Tuning a minibinder against a PTS EIIB domain

The starting design was a 63-residue minibinder that laid two helices against its target, a PTS EIIB type-2 domain-containing protein from Thermoanaerobacterium. Every structure and every effect on binding described here came from a computer prediction, not from a measurement.

Target sequence: MKILTVCGVGSGTSLILRMTVEDILSENGIKAEVSACDAGTAVSEPCDLILTSKEIAKIIRRDDVPVVIIDNFINKNEISGKLMPFIK

Starting binder sequence: PSPSEAAAILAKMAQDYEDMKAEAAQILKDGGGDEESPEVERKMRRLLNRFMAQFNKDMALLN

Predicted complex (target, then binder):
């Protein structure tokens, strides 16, 4: 399973979200590939799930994979709750 | 906490989140935009860990 974390170009926040997601997966013993990328790459990058901000979700416009909007990239409770339906 | 105290804590947390995003952008810029650099990743991890420690402390105050 491959998860993309997507933020604005040059923002660095996709890395913050990636690391938060990786921490959640590790704490739950779940294996998945997590990659941080910008919105331009995310339009076509092969993946199973996208986590992003509300603003960037409007740009991606993918309908081939679920796009999950995260309001606070360091809120593990929010992210875990939104992530779990897709990973078990 | 009183409504005014809770509002102050929430305002601080919102400002800290914006500051964290600004610092993350600076870390990436200082690393030449290389998101895969080990140095960038190490600095980003340290930023996240520091931020989470303060965030969890502030969340405890709101209970």
């Amino acid at each position: 399973m491959k998860i993309l974390t997507v933020c604005g170009v040059g923002s660095g926040t996709s890395l913050i979200l990636r690391m938060t997601v990786e921490d959640i997966l590790s704490e739950n013993g779940i294996k998945a590939e997590v990659s941080a990328c910008d919105a331009g790459t995310a339009v076509s990058e092969p993946c199973d799930l996208i986590l992003t901000s509300k603003e960037i979700a409007k740009i991606i416009r993918r309908d081939d994979v679920p796009v999950v909007i995260i309001d606070n990239f360091i809120n593990k409770n929010e992210i875990s709750g939104k992530l779990m339906p897709f990973i078990k | 906490p009183s409504p005014s105290e809770a509002a102050a804590i929430l305002a601080k947390m919102a400002q800290d989140y914006e500051d964290m995003k600004a610092e993350a952008a600076q870390i990436l810029k200082d690393g030449g935009g290389d998101e895969e650099s080990p140095e960038v990743e190490r600095k980003m991890r340290r930023l996240l860990n520091r931020f989470m420690a303060q965030f969890n402390k502030d969340m405890a105050l709101l209970n």

On the binder's first helix, Tyr17 lay against target Asn72 and Ile74 and hydrogen-bonded to the backbone of Phe73. Met20 also met Ile74, while Lys21, Ala25 and Leu28 reached target Thr13, Ser11 and Gly10, respectively. In the binder's connecting loop, Glu35 rested on target Leu15.

From the second helix, Met44 and Leu48 covered a hydrophobic patch formed by target Leu15, Ile16 and Met19. Beside it, binder Glu41 and Arg45 made salt bridges with target Arg18 and Asp23. Farther along, binder Phe51, Met52 and Phe55 gathered around target Ile74. Each candidate was made from the current lead, initially this design, and compared with it.

1. R45Y ranked far lower than the starting design. Arg45 had leaned on target Met19 while pairing its positive charge with Asp23. Tyrosine cannot form that salt bridge, which may account for the drop, although the prediction was too uncertain to say where the new ring went.

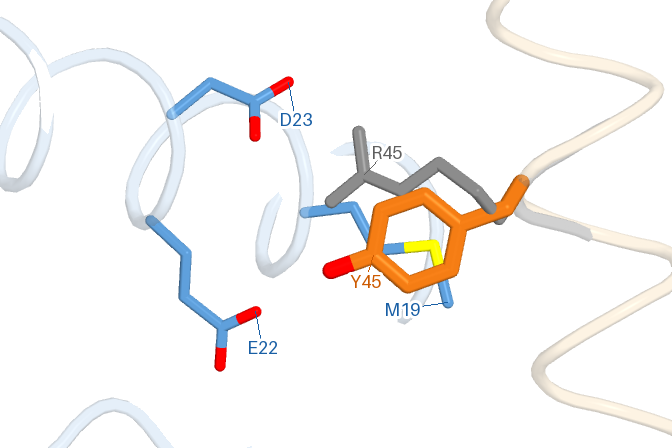
R45Y laid onto the earlier design's pose, with the old side chain in gray, the new one in orange and target Met19, Glu22 and Asp23 in blue. Dashes in these pictures mark polar contacts in a single prediction; the text goes by what most predictions agree on, which may be fewer bonds.

2. F51Y was predicted to diminish binding, and the starting design stayed in place. Phe51 had offered a nonpolar ring to target Ile74. An added hydroxyl may be unwelcome in such greasy surroundings, but the candidate could not be placed reliably enough to check.

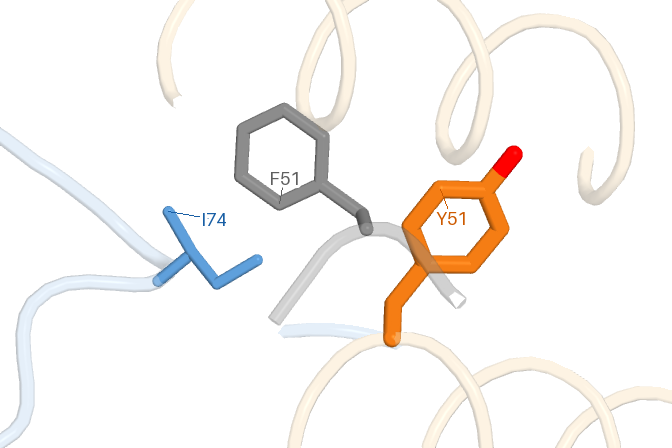
F51Y beside target Ile74.

3. F55H ranked far higher and became the current lead. Histidine kept the contact that phenylalanine had made with target Ile74, and elsewhere binder Leu28 gained one with target Gly12. A smaller, more polar ring may suit this end of the interface, though these modest contact changes do not explain so large a gain.

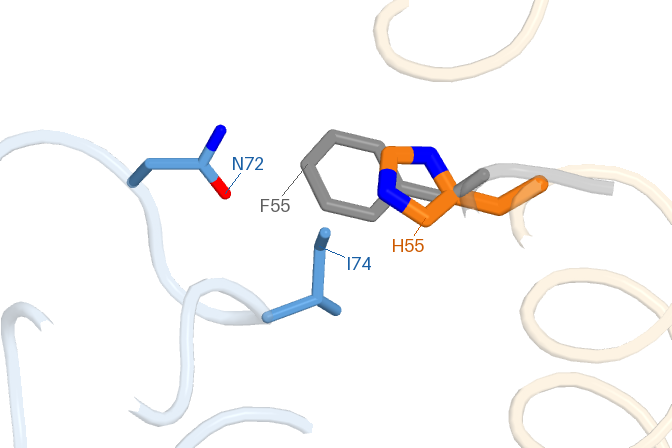
F55H with target Asn72 and Ile74.

4. F51Y, this time with His55 present, ranked far lower than the current lead and was dropped. Phe51 had still been touching target Ile74, and again the tyrosine version gave no trustworthy arrangement. Losses in both backgrounds suggest that the hydroxyl itself was the trouble.

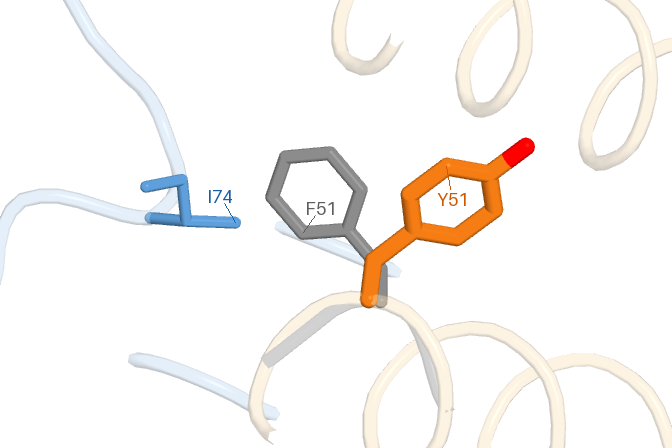
F51Y laid onto the earlier design's pose, next to target Ile74.

5. With L48V, the design ranked lower. Valine still reached target Ile16 and Met19, as leucine had. Elsewhere, binder Ala24 picked up target Ile16 and binder Leu28 lost Gly12. The shorter side chain probably filled the patch less snugly, and valine's branching near the backbone is also less favorable in a helix. Leu48 stayed.

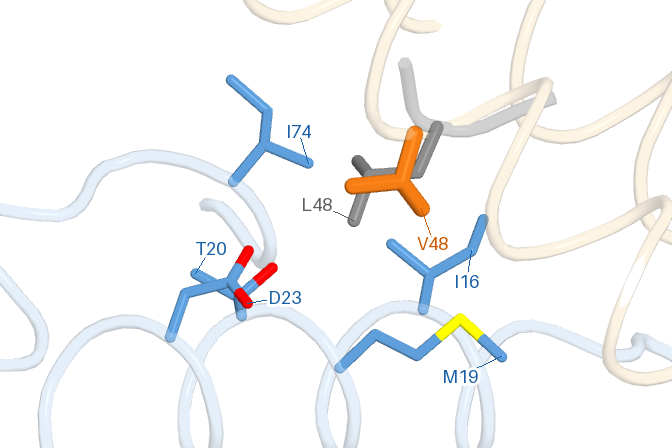
L48V among target Ile16, Met19, Thr20, Asp23 and Ile74.

6. M44S was predicted to diminish binding sharply and was not kept. In the current lead, Met44 stretched across target Gly12, Leu15, Ile16 and Met19, whereas serine reached only Met19. Trading a long, flexible, nonpolar side chain for a small polar one likely left much of the hydrophobic patch uncovered.

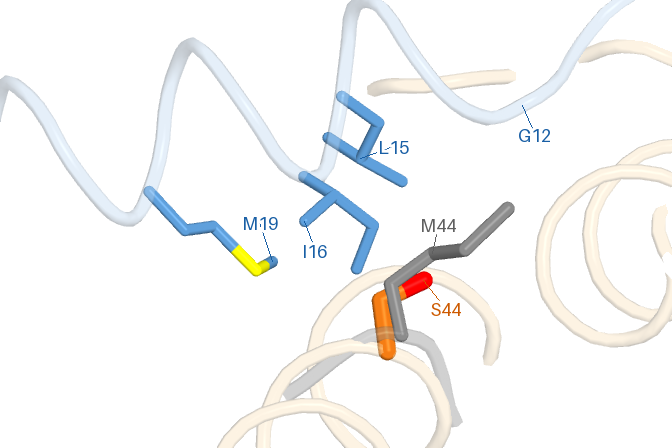
M44S facing target Gly12, Leu15, Ile16 and Met19.

7. L47H left the ranking about where it was, so the current lead kept its leucine. Either side chain, projecting from the second helix, only grazed target Ile16, which may be why the swap was tolerated. Binder Ala24 gained a contact with Ile16 and binder Glu35 a hydrogen bond to target Ser14, without a clear net benefit.

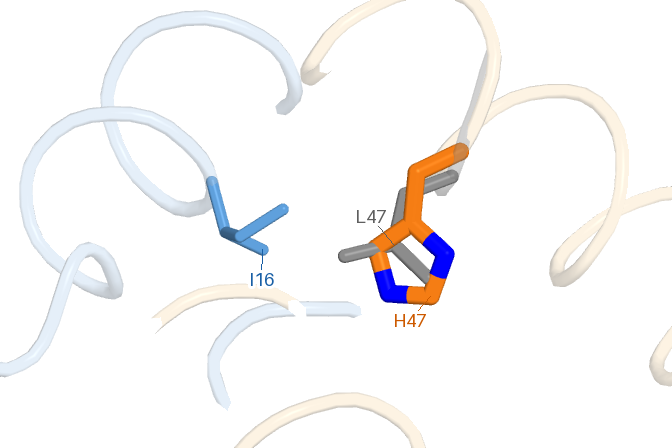
L47H near target Ile16.

8. K21D was predicted to boost binding, and it joined His55 in the current lead. Lys21 had rested against target Thr13, while aspartate merely brushed Ser11 and Thr13. On the binder's second helix, Leu48, Met52 and His55 gained contacts with target Ile74, Lys76 and Asn75, respectively. On the first, Tyr17, Ala25 and Leu28 lost their packing against target Ile74, Ser11 and Gly12. The benefit may have come from the binder settling differently, since Asp21 itself did little at the interface.

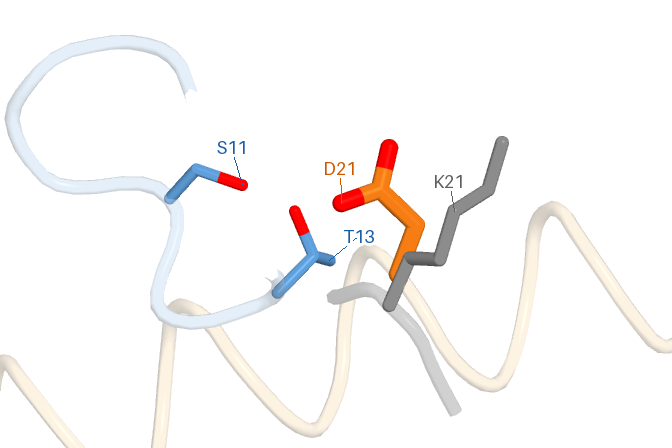
K21D alongside target Ser11 and Thr13.

9. M20D ranked far lower and was discarded. In the current lead, Met20 spanned target Ile16 and Ile74, linking the hydrophobic surfaces of a helix and a loop. No dependable placement emerged for the candidate, but burying a negative charge between isoleucines would be expected to cost a great deal.

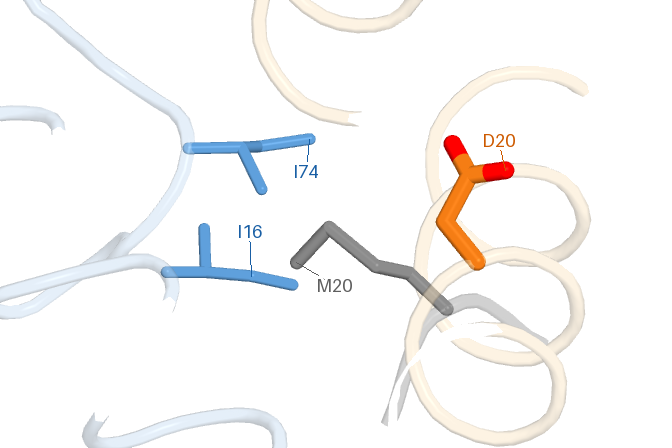
M20D with target Ile16 and Ile74.

10. M20W brought a steep fall in predicted binding, so methionine remained. The model could not settle how this candidate sat, leaving it unclear whether the contacts with target Ile16 and Ile74 survived. Tryptophan is largely nonpolar but bulky and rigid, so the result suggests that shape mattered here as well as hydrophobicity.

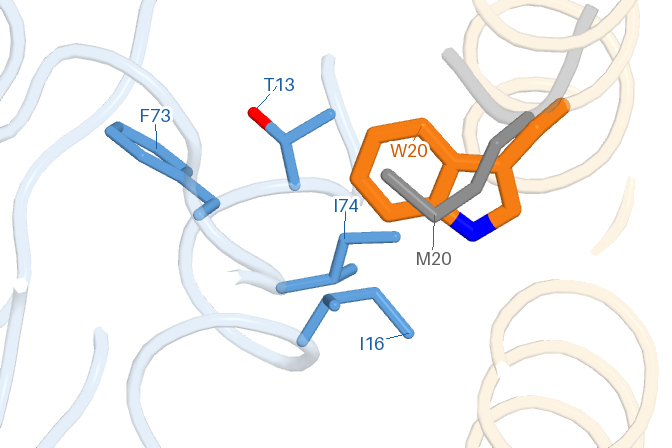
M20W amid target Thr13, Ile16, Phe73 and Ile74.

11. E35Q ranked higher and was carried forward with Asp21 and His55. This binder loop residue kept its contact with target Leu15 and added a hydrogen bond to Ser14. Glutamine has about the same reach as glutamate, but it is neutral and can donate hydrogen bonds as well as accept them. Glu35 had bonded to Ser14 in candidate 7 with no overall gain, so removing the charge may have been part of the benefit.

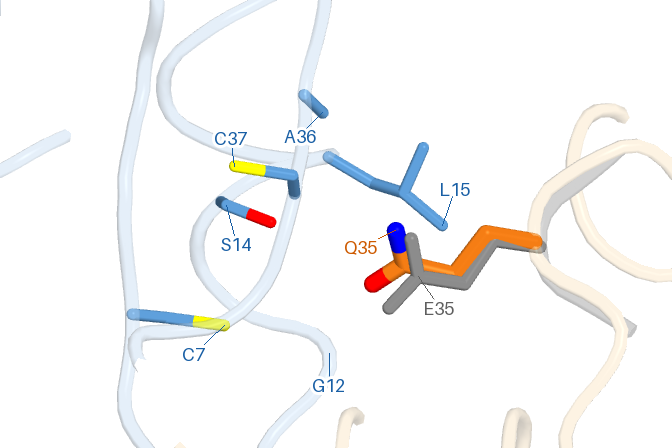
E35Q with target Cys7, Gly12, Ser14, Leu15, Ala36 and Cys37.

12. R45W ranked far below the current lead and was set aside. Tryptophan preserved arginine's contact with target Met19 but gave up the salt bridge to Asp23. Together with the tyrosine result, this suggests that an aromatic ring could not make up for the missing charge pair.

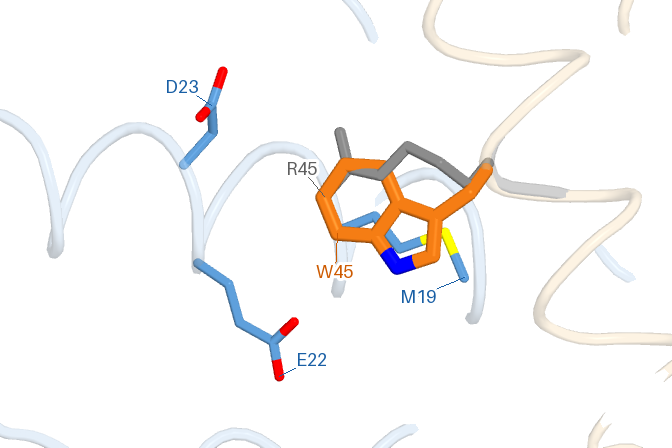
R45W opposite target Met19, Glu22 and Asp23.

13. D21H was predicted to diminish binding, and Asp21 was retained. Histidine sat against target Thr13, much as the original lysine had, where aspartate only skimmed Ser11 and Thr13. Both larger residues thus made fuller contact yet ranked below aspartate. The position may favor a short side chain, a negative charge or both.

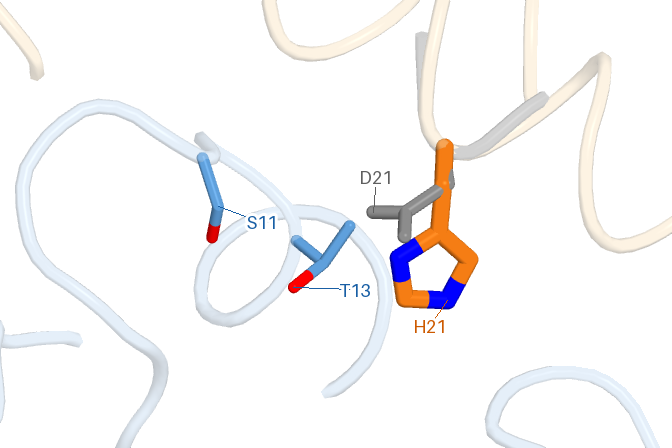
D21H next to target Ser11 and Thr13.

14. The M20V candidate ranked far lower and went no further. Valine held on to target Ile74 but lost methionine's contact with Ile16. With charged, bulky and short replacements all faring poorly, the site appeared to need a slender nonpolar chain long enough to reach both isoleucines.

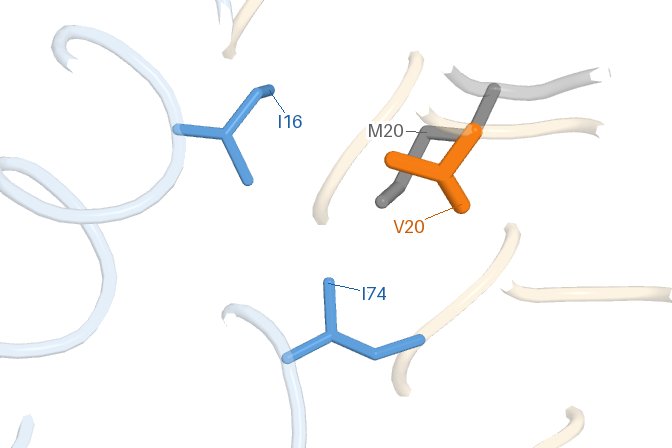
M20V beside target Ile16 and Ile74.

15. L28G greatly diminished predicted binding, leaving the current lead unchanged. Leu28 had lain against target Gly10, but glycine made no lasting contact with the target. A new contact between binder Asp21 and target Thr13 did not compensate. Removing the side chain probably exposed the target loop, and glycine may also have loosened the binder's first helix.

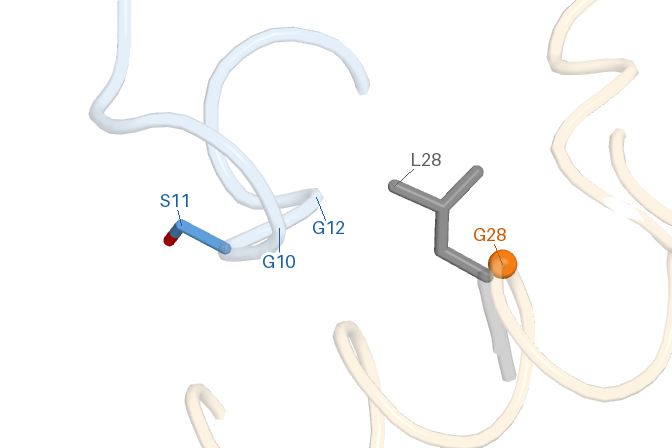
L28G by target Gly10, Ser11 and Gly12.

16. L28Q ranked lower, so leucine stayed. Glutamine touched target Gly12 in place of Gly10. The loss was milder than with glycine, which suggests that having a side chain against this loop helped, and that a nonpolar one fitted it better.

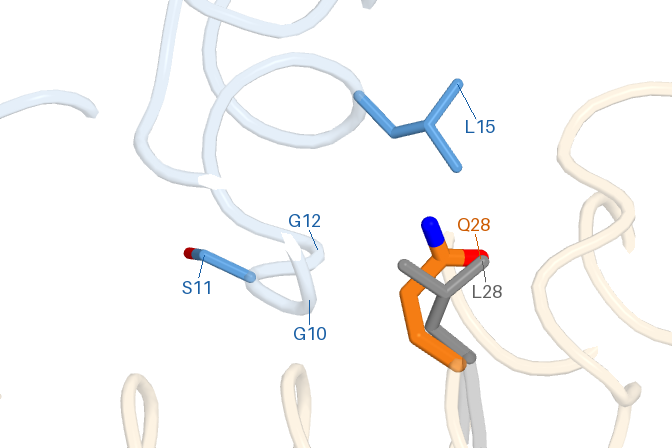
L28Q with target Gly10, Ser11, Gly12 and Leu15.

The best design overall was candidate 11, which carried K21D, E35Q and F55H. It ranked far higher than the starting design, and its interface was predicted with confidence.

Final binder sequence: PSPSEAAAILAKMAQDYEDMDAEAAQILKDGGGDQESPEVERKMRRLLNRFMAQHNKDMALLN

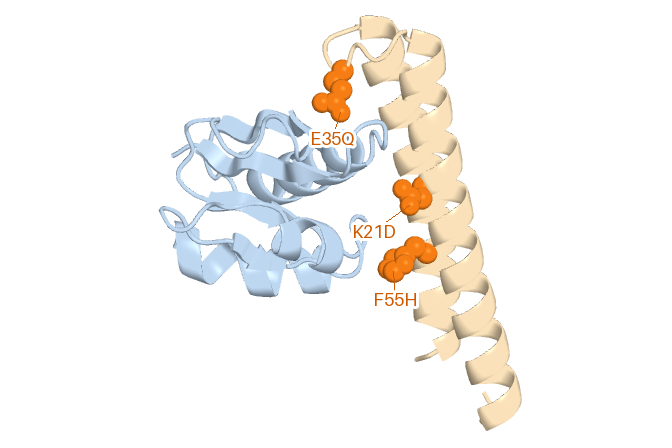
The whole final complex, with the target in pale blue, the binder in pale orange and the side chains that differ from the start as orange spheres.

The predictions favored a binder that covered target Leu15, Ile16, Met19 and Ile74 with long nonpolar side chains. Binder Met20, Met44 and Leu48 carried that core, with Leu28 against the target's glycine-rich loop and the positively charged Arg45 paired with target Asp23. The final model also kept hydrogen bonds from binder Tyr17 and Ala25 to the target backbone, the salt bridge from binder Glu41 to target Arg18, and binder Met52 against target Ile74, though none of those positions was varied.

Around the core, the predictions preferred particular polar residues on the binder: a short, acidic aspartate at 21, a neutral glutamine at 35 within reach of target Ser14, and histidine at 55 beside target Ile74 and Asn75. They argued against shortening the side chains at binder positions 20, 28, 44 and 48, putting a negative charge or a bulky ring at 20, making 28 polar, exchanging Arg45 for an aromatic residue, or adding a hydroxyl to Phe51.